Nanobody design against a rice UspA domain-containing protein

The target is a UspA domain-containing protein from Oryza sativa subsp. japonica.

Target sequence: MAGEGGAEEEKVYVAVGGEPERCLPTLRWALSYTPAGSTLVLLYVHRPDAMIPIFTGARVPVCVLKDEVINVHRQKERSIVQERLRIFTAECESKQVHTEVIIAENDSIGLGIVKLIEEHKIGTLIMGAGYYGQTS

Starting nanobody, numbered sequentially along the chain: QVQLVESGGGLVQAGGSLRLSCVVSGSYFNSGVLGWYRQAPGKQRELVAAIDFFDSTTYVDSVKGRFTISKDNAKKTVYLQMNSLKPEDTADYFCNLESVLPSIGEVWGQGTQVTVSS

A model of the two together, with the target as the first chain:
Amino acid sequence: MAGEGGAEEEKVYVAVGGEPERCLPTLRWALSYTPAGSTLVLLYVHRPDAMIPIFTGARVPVCVLKDEVINVHRQKERSIVQERLRIFTAECESKQVHTEVIIAENDSIGLGIVKLIEEHKIGTLIMGAGYYGQTS
Amino acid sequence: QVQLVESGGGLVQAGGSLRLSCVVSGSYFNSGVLGWYRQAPGKQRELVAAIDFFDSTTYVDSVKGRFTISKDNAKKTVYLQMNSLKPEDTADYFCNLESVLPSIGEVWGQGTQVTVSS
């Protein structure tokens, strides 16, 4: 049977770009509605911190920091994203759902999501209201 | 399932250049950290270069400024450009994927030999 409607053919798209406690309920809900034989695709858009904490606890704009300090912080950010993704993918695979991941970076979460929707021609995207309800 | 296929190794004179390629099968190319490791005879396998899913790169000190890791998402290929090669760079070079997907985990290629003659 020919696939129509884009993402419905064999893929279900879910945005999970936040804390596991906030995103796991949405992911579990999406898993419960994923048809047998479909692939679940996790979308994660990371927004690099524009304000980085310094040793005093204050947060300062990246533009006033040395590259060395920025790079150390970016590595911490990437480690957190990696750990979150491992948690989300483990959840999906524990339900024996074939899983793919699309990871992107954007200074605006909303623009990052729109860009992925256009690029991958996503017809339906599952999102938790709490995660993507904040302004970019 | 997931296969990593290296190519581009060979014999080269000291000071020369080689470009290694690693093709990653399927839709798992951007599912984790891609890397190049090397193993010289009698030595442990060591990280040479890695590139994560945000294109951030890491290099072992001995190759900084001489080697460049890069990737082509359309071709699902990760590259290692090796310039100013030294005899000490002689080793088997292996492509590695550390996926965030539990069913994939860590995957290795079969390796490609690089020999640098003085």
């Amino acid at each position: 049977m020919a696939g129509e409607g884009g993402a419905e053919e064999e893929k279900v798209y879910v945005a999970v770009g936040g804390e596991p406690e906030r995103c796991l309920p949405t992911l579990r809900w999406a898993l419960s509605y994923t048809p047998a034989g479909s692939t679940l695709v996790l979308l994660y858009v990371h927004r690099p911190d524009a304000m980085i904490p310094i040793f005093t606890g204050a947060r300062v704009p990246v533009c006033v920091l040395k590259d060395e300090v920025i790079n150390v912080h970016r590595q911490k950010e990437r480690s957190i994203v990696q750990e979150r993704l491992r948690i989300f993918t483990a959840e999906c695979e524990s339900k024996q759902v074939h899983t793919e991941v699309i990871i992107a970076e954007n200074d605006s979460i909303g623009l990052g999501i729109v860009k992925l929707i256009e690029e991958h021609k996503i017809g339906t995207l599952i999102m938790g209201a709490g995660y993507y309800g904040q302004t970019s | 399932q997931v296969q990593l296929v290296e190519s581009g190794g060979g014999l080269v004179q000291a000071g020369g250049s080689l470009r290694l390629s690693c093709v990653v099968s399927g839709s798992y190319f951007n599912s984790g950290v891609l890397g190049w490791y090397r193993q010289a005879p009698g030595k442990q396998r060591e990280l040479v270069a890695a590139i994560d899913f945000f294109d951030s790169t890491t290099y072992v000190d001995s190759v900084k400024g001489r080697f460049t890791i890069s990737k082509d998402n359309a071709k699902k290929t990760v590259y290692l450009q090796m310039n100013s090669l030294k005899p000490e760079d002689t080793a088997d070079y292996f492509c590695n994927l550390e996926s965030v997907l539990p069913s994939i985990g860590e995957v290795w290629g079969q390796g490609t030999q690089v020999t640098v003659s003085s």

All structures and outcomes here are computed rather than measured, with each change judged by how a model rates the predicted interface.

Trial 1. What happens when the binder changes serine 27 to glycine and leucine 101 to lysine?

Prediction: Predicted affinity falls, and the starting design remains the baseline. Ser27 in CDR1 hydrogen-bonds to target Glu100, while Leu101 in CDR3 rests against target Thr89 and Thr99. The variant cannot be placed reliably, perhaps because it loses a hydroxyl and puts a charge at a packing site.

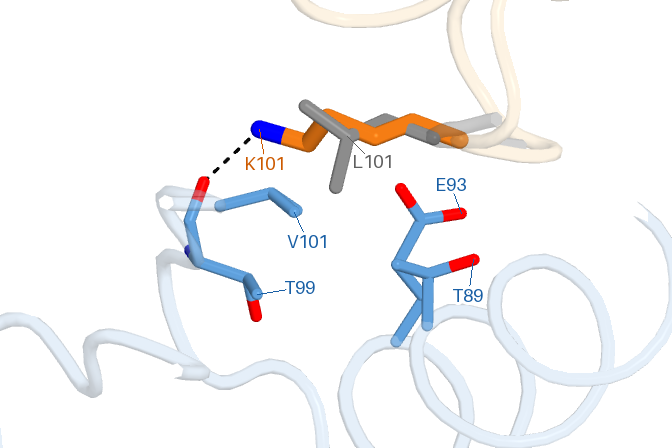
Binder leucine 101 to lysine, with the old side chain gray, the new one orange, and target Thr89, Glu93, Thr99 and Val101 blue. Here and below, any dashes link polar atoms that lie close in one sampled model; a bond that most other predictions lack is treated as absent in the text.

Trial 2. What about valine 33 to isoleucine in CDR1, with threonine 58 to asparagine in CDR2?

Prediction: The pair is expected to help and becomes the baseline. Val33 grazes target Gln82, and the larger isoleucine also reaches Arg78. Neither residue at 58 makes steady contact. Binder Phe54 gains packing against target Ala104, suggesting a closer fit nearby.

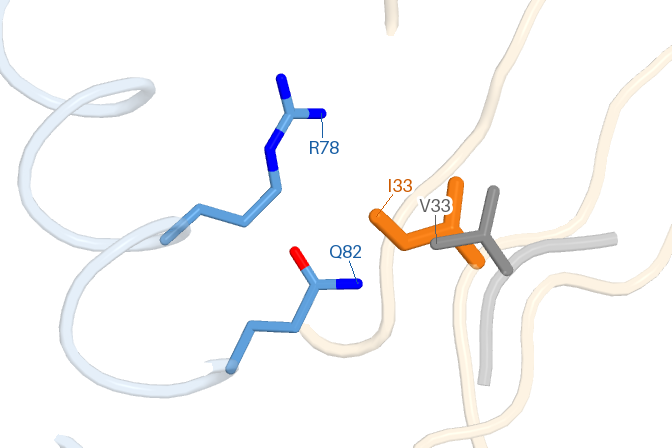
Binder valine 33 to isoleucine, beside target Arg78 and Gln82.

Trial 3. How does the binder fare with phenylalanine 53 to leucine and leucine 101 to serine?

Prediction: It scores below the baseline. Phe53 in CDR2 covers target Arg78, Val81, Gln82 and Ile103, whereas leucine keeps only Ile103. Ser101 trades packing for a hydrogen bond to target Glu93, and binder Asp52 loses its salt bridge to target Arg78. The smaller side chains probably leave too much surface uncovered.

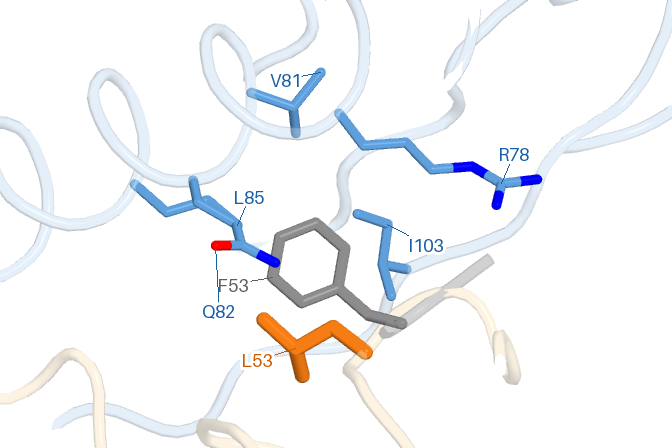
Binder phenylalanine 53 to leucine, with target Arg78, Val81, Gln82 and Ile103.

Trial 4. What follows from leucine 34 to threonine, serine 56 to glycine and glutamate 98 to aspartate?

Prediction: Predicted affinity rises, and all three are kept. In CDR3, Asp98 preserves the salt bridge to target Arg86 with a shorter side chain. Gly56 in CDR2 brushes target Arg78, while position 34 in CDR1 has no stable contact before or after. These contacts do not clearly explain the gain.

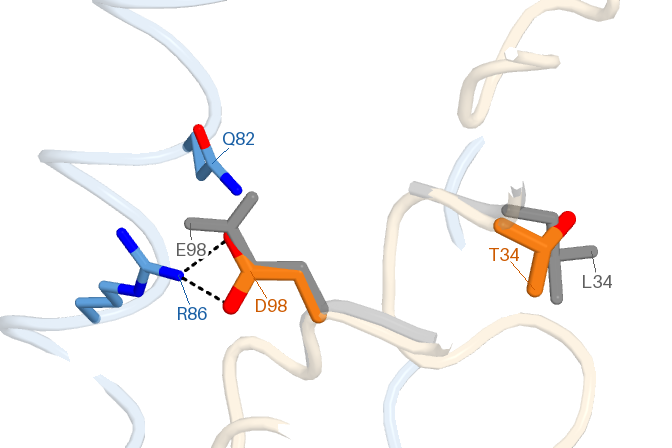
Binder glutamate 98 to aspartate and leucine 34 to threonine, with target Gln82 and Arg86.

Trial 5. What if the binder changes isoleucine 33 to tyrosine and phenylalanine 54 to tyrosine?

Prediction: The pair is predicted to be strongly deleterious. Ile33 only skims target Gln82, but Phe54 nestles among target His46, Arg78, Val81, Ile103, Ala104 and Glu105. A bulky ring at 33 or an added hydroxyl at 54 may fit poorly, though the variant's placement is too uncertain to tell.

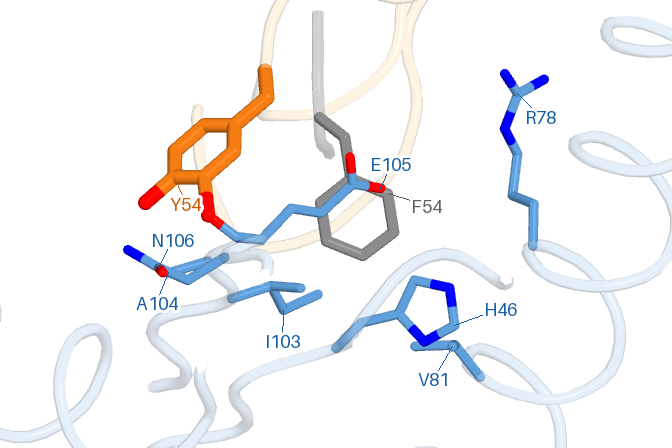
Binder phenylalanine 54 to tyrosine, with target His46, Arg78, Val81 and Ile103 through Asn106.

Trial 6. And phenylalanine 54 to tyrosine together with leucine 101 to phenylalanine?

Prediction: This is predicted to be neutral, so the baseline stands. Tyr54 loses target Arg78 and Val81, while Phe101 adds target Glu100 and Val101 to leucine's contacts. The loss and gain may cancel. Since Tyr54 is tolerated here, Tyr33 looks the likelier problem in trial 5.

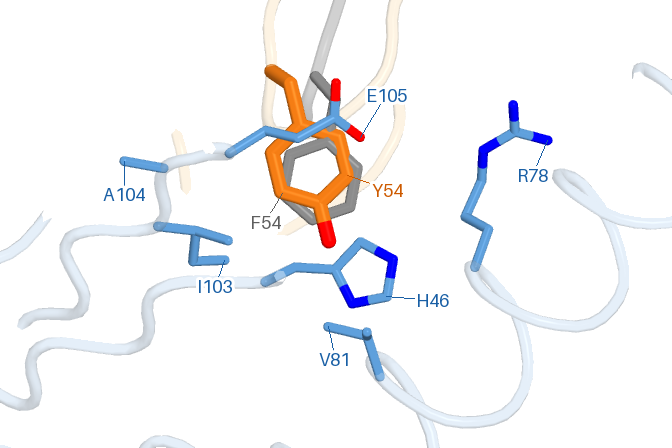
Binder phenylalanine 54 to tyrosine, with target His46, Arg78, Val81 and Ile103 through Glu105.

Trial 7. How does CDR3 respond to valine 100 to leucine, leucine 101 to phenylalanine and serine 103 to proline?

Prediction: Predicted affinity decreases sharply, and no dependable complex emerges. Binder Val100 lies against target Gln82, Leu85, Arg86 and Val101, and binder Ser103 makes both backbone and side-chain hydrogen bonds to target Glu93. Proline has neither an amide hydrogen nor a hydroxyl, making it a plausible cause, although Leu100 may contribute.

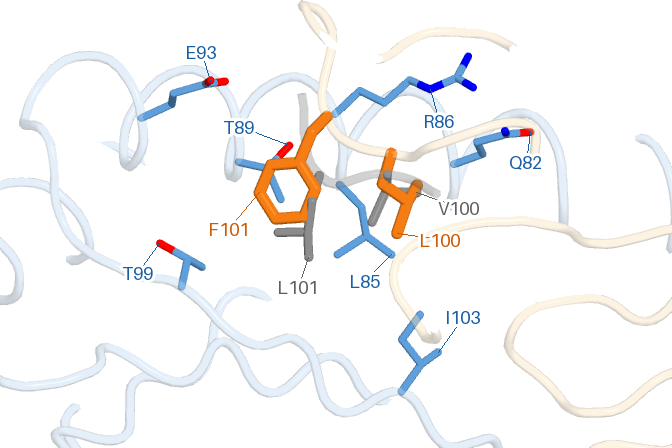
Binder valine 100 to leucine and leucine 101 to phenylalanine, with target Leu85, Arg86, Thr89 and Thr99.

Trial 8. What comes of leucine 101 to asparagine and proline 102 to aspartate?

Prediction: The variant scores far below the baseline. Binder Leu101 meets target Thr89 and Thr99, and Pro102 sits against the target helix at Thr89, Ala90 and Glu93. The new contacts are uncertain, but the changes plausibly remove nonpolar packing, loosen the loop and bring a negative charge near Glu93.

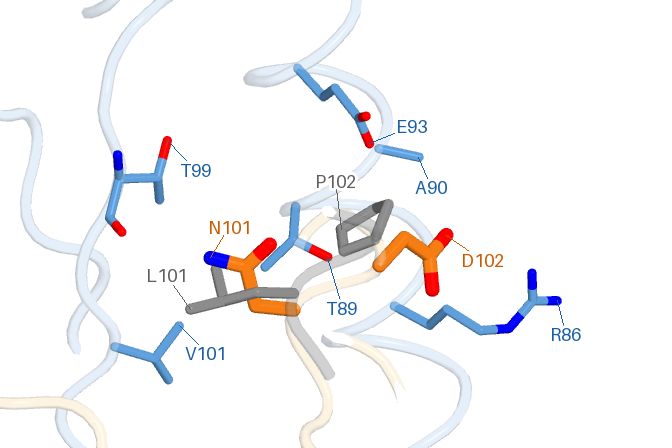
Binder leucine 101 to asparagine and proline 102 to aspartate, with target Thr89, Ala90, Glu93 and Thr99.

Trial 9. What about serine 31 to lysine, isoleucine 33 to asparagine and aspartate 98 to tryptophan?

Prediction: These are expected to hurt badly, and the modelled arrangement becomes unreliable. In CDR1, Ser31 and Ile33 make only light contact with target Val101 and Gln82, respectively. Tryptophan cannot replace Asp98's salt bridge to target Arg86, which may matter, but the three effects cannot be separated.

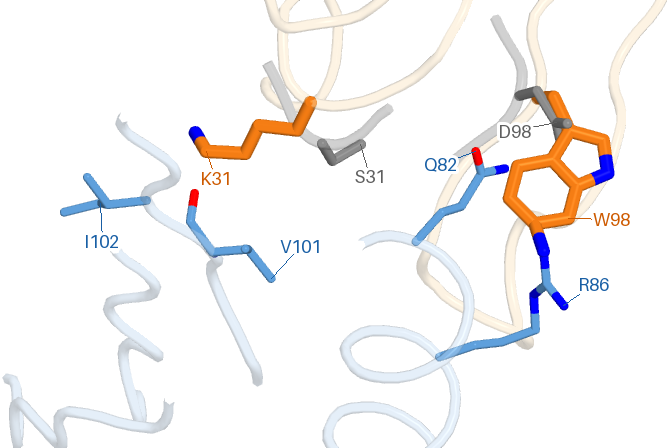
Binder aspartate 98 to tryptophan and serine 31 to lysine, with target Gln82, Arg86, Val101 and Ile102.

Trial 10. Where do phenylalanine 54 to leucine and aspartate 98 to tyrosine leave the binder?

Prediction: Predicted affinity decreases. Leu54 retains most of the ring's contacts but misses target Val81, which binder Phe53 now reaches. Tyr98 merely grazes target Gln82 and Arg86, and the salt bridge disappears. Either the lost charge pair or the smaller side chain at 54 could account for the decline.

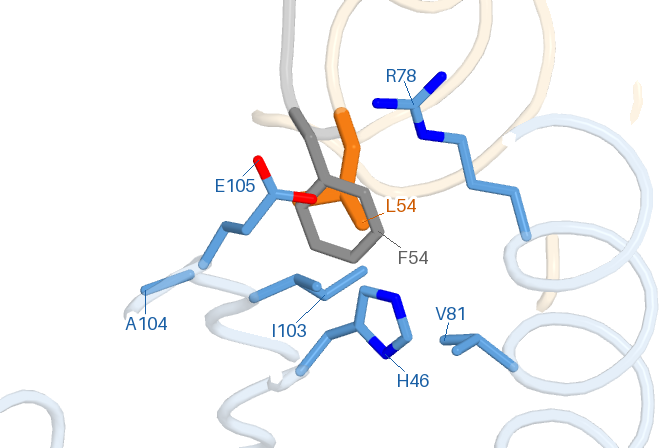
Binder phenylalanine 54 to leucine, with target His46, Arg78, Val81 and Ile103 through Glu105.

Trial 11. What if CDR2 returns glycine 56 to serine and asparagine 58 to threonine?

Prediction: Predicted affinity is about unchanged, and the baseline keeps Gly56 and Asn58. Position 56 gives up a faint contact with target Arg78, and either residue at 58 just reaches target Gln75. This hints that the gains in trials 2 and 4 owe more to their other changes.

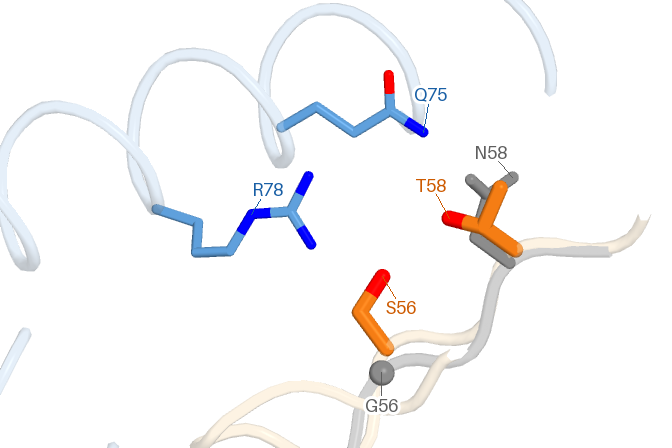
Binder glycine 56 to serine and asparagine 58 to threonine, with target Gln75 and Arg78.

Trial 12. How do asparagine 30 to arginine and leucine 101 to phenylalanine compare with the baseline?

Prediction: They score above it, and both carry forward. Phe101 keeps target Thr89 and Thr99 and adds target Val101, which binder Val100 relinquishes along with Arg86. Arg30 in CDR1 stays peripheral, brushing target Ile103. The broader ring may cover the target strand better, though its effect is not isolated.

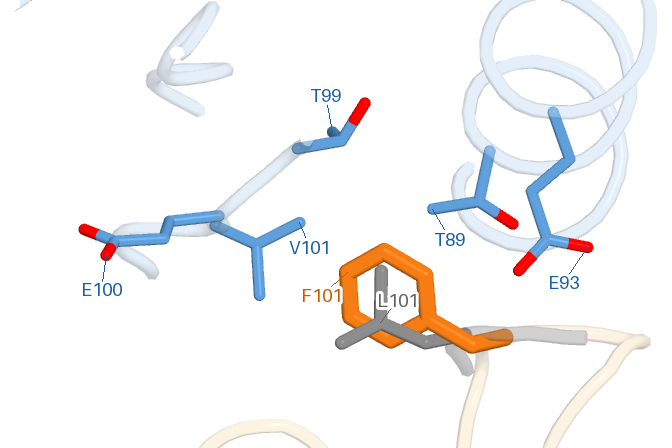
Binder leucine 101 to phenylalanine, with target Thr89, Glu93 and Thr99 through Val101.

Trial 13. What is the effect of phenylalanine 54 to glutamate and proline 102 to asparagine?

Prediction: Predicted affinity falls steeply, leaving no trustworthy binding geometry. Glutamate would put a negative charge where Phe54 meets the target's nonpolar Val81 and Ile103 and acidic Glu105. Asparagine removes the rigid ring lying against target Thr89 and Ala90. Either could unsettle the interface.

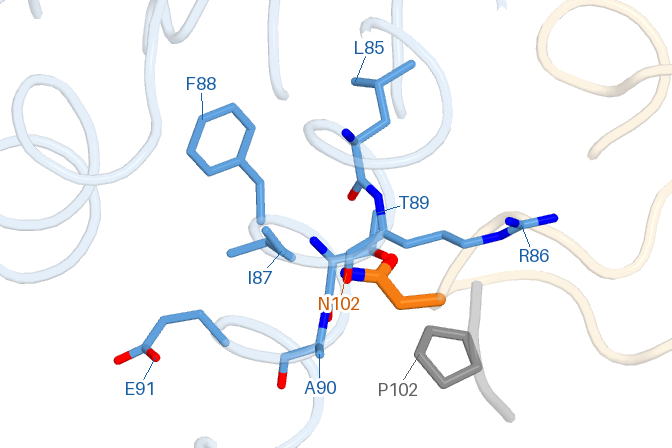
Binder proline 102 to asparagine, overlaid on the baseline's pose, with target Leu85 through Glu91.

Trial 14. What happens with threonine 57 to arginine and valine 100 to tyrosine?

Prediction: Predicted affinity increases, giving a new baseline. Val100's packing is by now limited to target Leu85, whereas Tyr100 spans target Gln82, Leu85, Arg86 and Val101 and keeps the backbone hydrogen bond to Thr89. Binder Phe53 also gains target Arg78 and Val81. Position 57 in CDR2 only skims target Gln75 either way, so wider packing is a plausible explanation, though Arg57 may contribute.

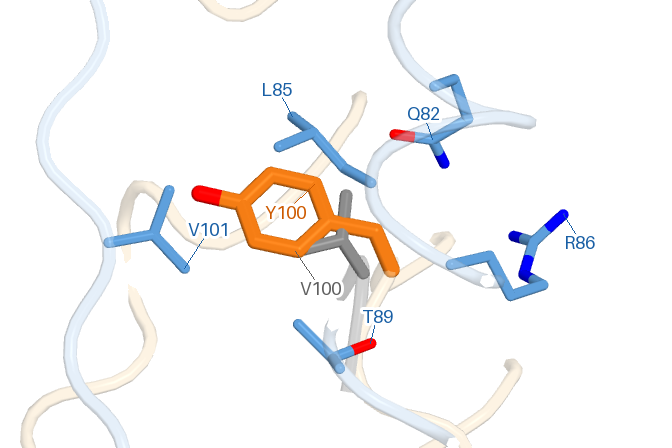
Binder valine 100 to tyrosine, with target Gln82, Leu85, Arg86, Thr89 and Val101.

Trial 15. What about tyrosine 100 to alanine with proline 102 to asparagine?

Prediction: The combination is predicted to be highly deleterious, and the binder's position becomes uncertain. Alanine is too small to span the target helix and strand as Tyr100 does, and Pro102's ring no longer lies against target Thr89 and Ala90. CDR3 probably loses both contact surface and rigidity.

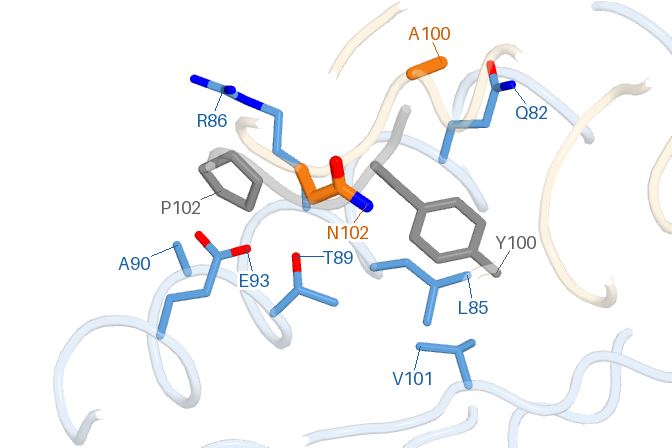
Binder tyrosine 100 to alanine and proline 102 to asparagine, with target Leu85, Arg86, Thr89 and Ala90.

Trial 16. How does the binder take tyrosine 100 to phenylalanine and serine 103 to aspartate?

Prediction: These changes are expected to hurt. Phe100 keeps tyrosine's contacts and adds target Ile103. Asp103 retains the backbone hydrogen bond to target Glu93 but loses serine's side-chain bond and sets one negative charge beside another. Repulsion is a likely explanation, although the missing tyrosine hydroxyl could also count.

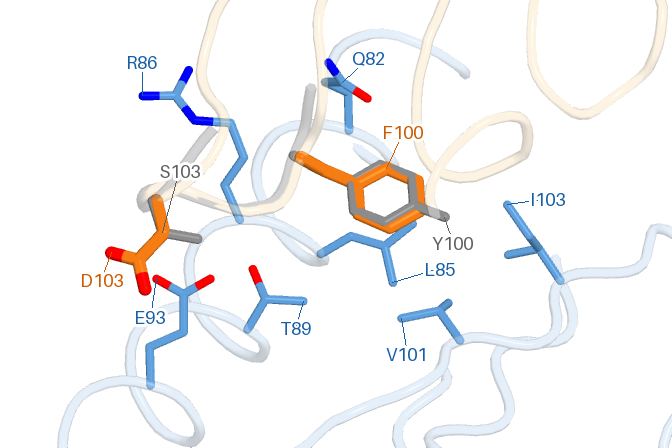
Binder tyrosine 100 to phenylalanine and serine 103 to aspartate, with target Leu85, Thr89, Glu93 and Ile103.

Trial 17. What results from glycine 56 to serine and tyrosine 100 to proline?

Prediction: The design scores far below the baseline. Ser56 brushes target Arg78 as glycine does. Pro100 holds target Leu85, Arg86 and the backbone bond to Thr89 but loses Gln82 and Val101, and binder Asp98 loses its backbone bond to Gln82. With Ser56 tolerated in trial 11, proline's short reach and constrained backbone seem the likelier cause.

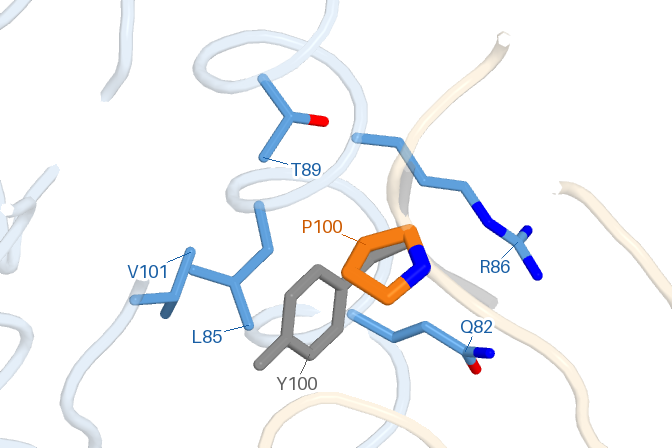
Binder tyrosine 100 to proline, with target Gln82, Leu85, Arg86, Thr89 and Val101.

Trial 18. What if the changes are glycine 32 to valine, phenylalanine 53 to proline and phenylalanine 101 to glutamine?

Prediction: Predicted affinity decreases greatly, and the complex cannot be modelled with confidence. Gone are the Phe53 ring against target Arg78, Val81, Gln82 and Ile103, and the Phe101 ring against target Thr89, Thr99 and Val101. Their loss probably matters, and valine may also crowd CDR1 where Gly32 grazes target Gln82.

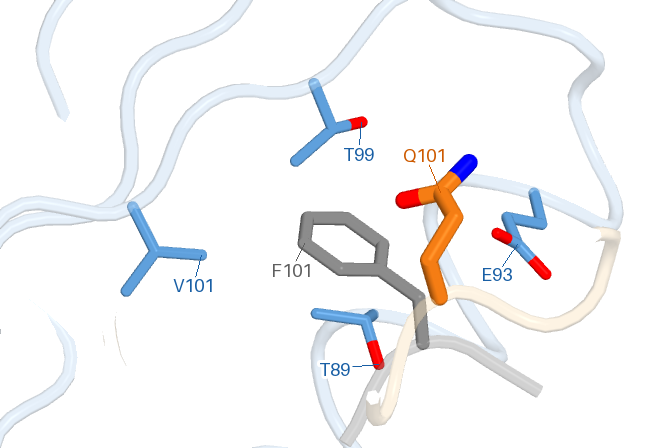
Binder phenylalanine 101 to glutamine, overlaid on the baseline's pose, with target Thr89, Glu93, Thr99 and Val101.

The best design overall comes from trial 14. It scores far above the start, has a confidently predicted interface, and carries Arg30, Ile33, Thr34, Gly56, Arg57, Asn58, Asp98, Tyr100 and Phe101.

Final sequence: QVQLVESGGGLVQAGGSLRLSCVVSGSYFRSGITGWYRQAPGKQRELVAAIDFFDGRNYVDSVKGRFTISKDNAKKTVYLQMNSLKPEDTADYFCNLDSYFPSIGEVWGQGTQVTVSS

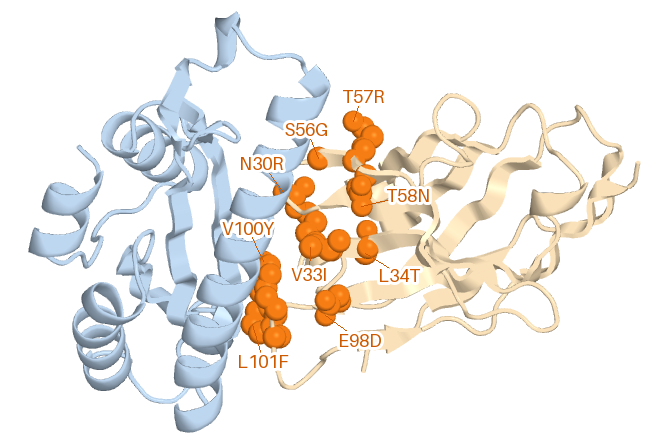
The whole final complex, with the target pale blue, the binder pale orange and side chains that differ from the start as orange spheres.

What does this target want from a binder?

The predictions favor aromatic side chains spanning the target's helix and neighboring strand. In CDR2, Phe53 and Phe54 cover the patch around target Arg78, Val81 and Ile103. In CDR3, Tyr100 and Phe101 cover target Leu85, Thr89, Thr99 and Val101, with Pro102 against target Thr89 and Ala90. Around this packing they favor complementary polar groups: binder Asp52 facing target Arg78, binder Asp98 facing target Arg86, and binder Ser103 hydrogen-bonding to target Glu93. Binder positions 56 and 58 appear more forgiving.

The predictions disfavor designs that give up the rings at binder positions 53 and 54, put alanine or proline at 100, or place polar side chains at 101 or 102. They also argue against tyrosine at 33, a bulky aromatic replacing the acid at 98, and aspartate or proline at 103. Because every trial combines changes, each of these single-position preferences remains an inference.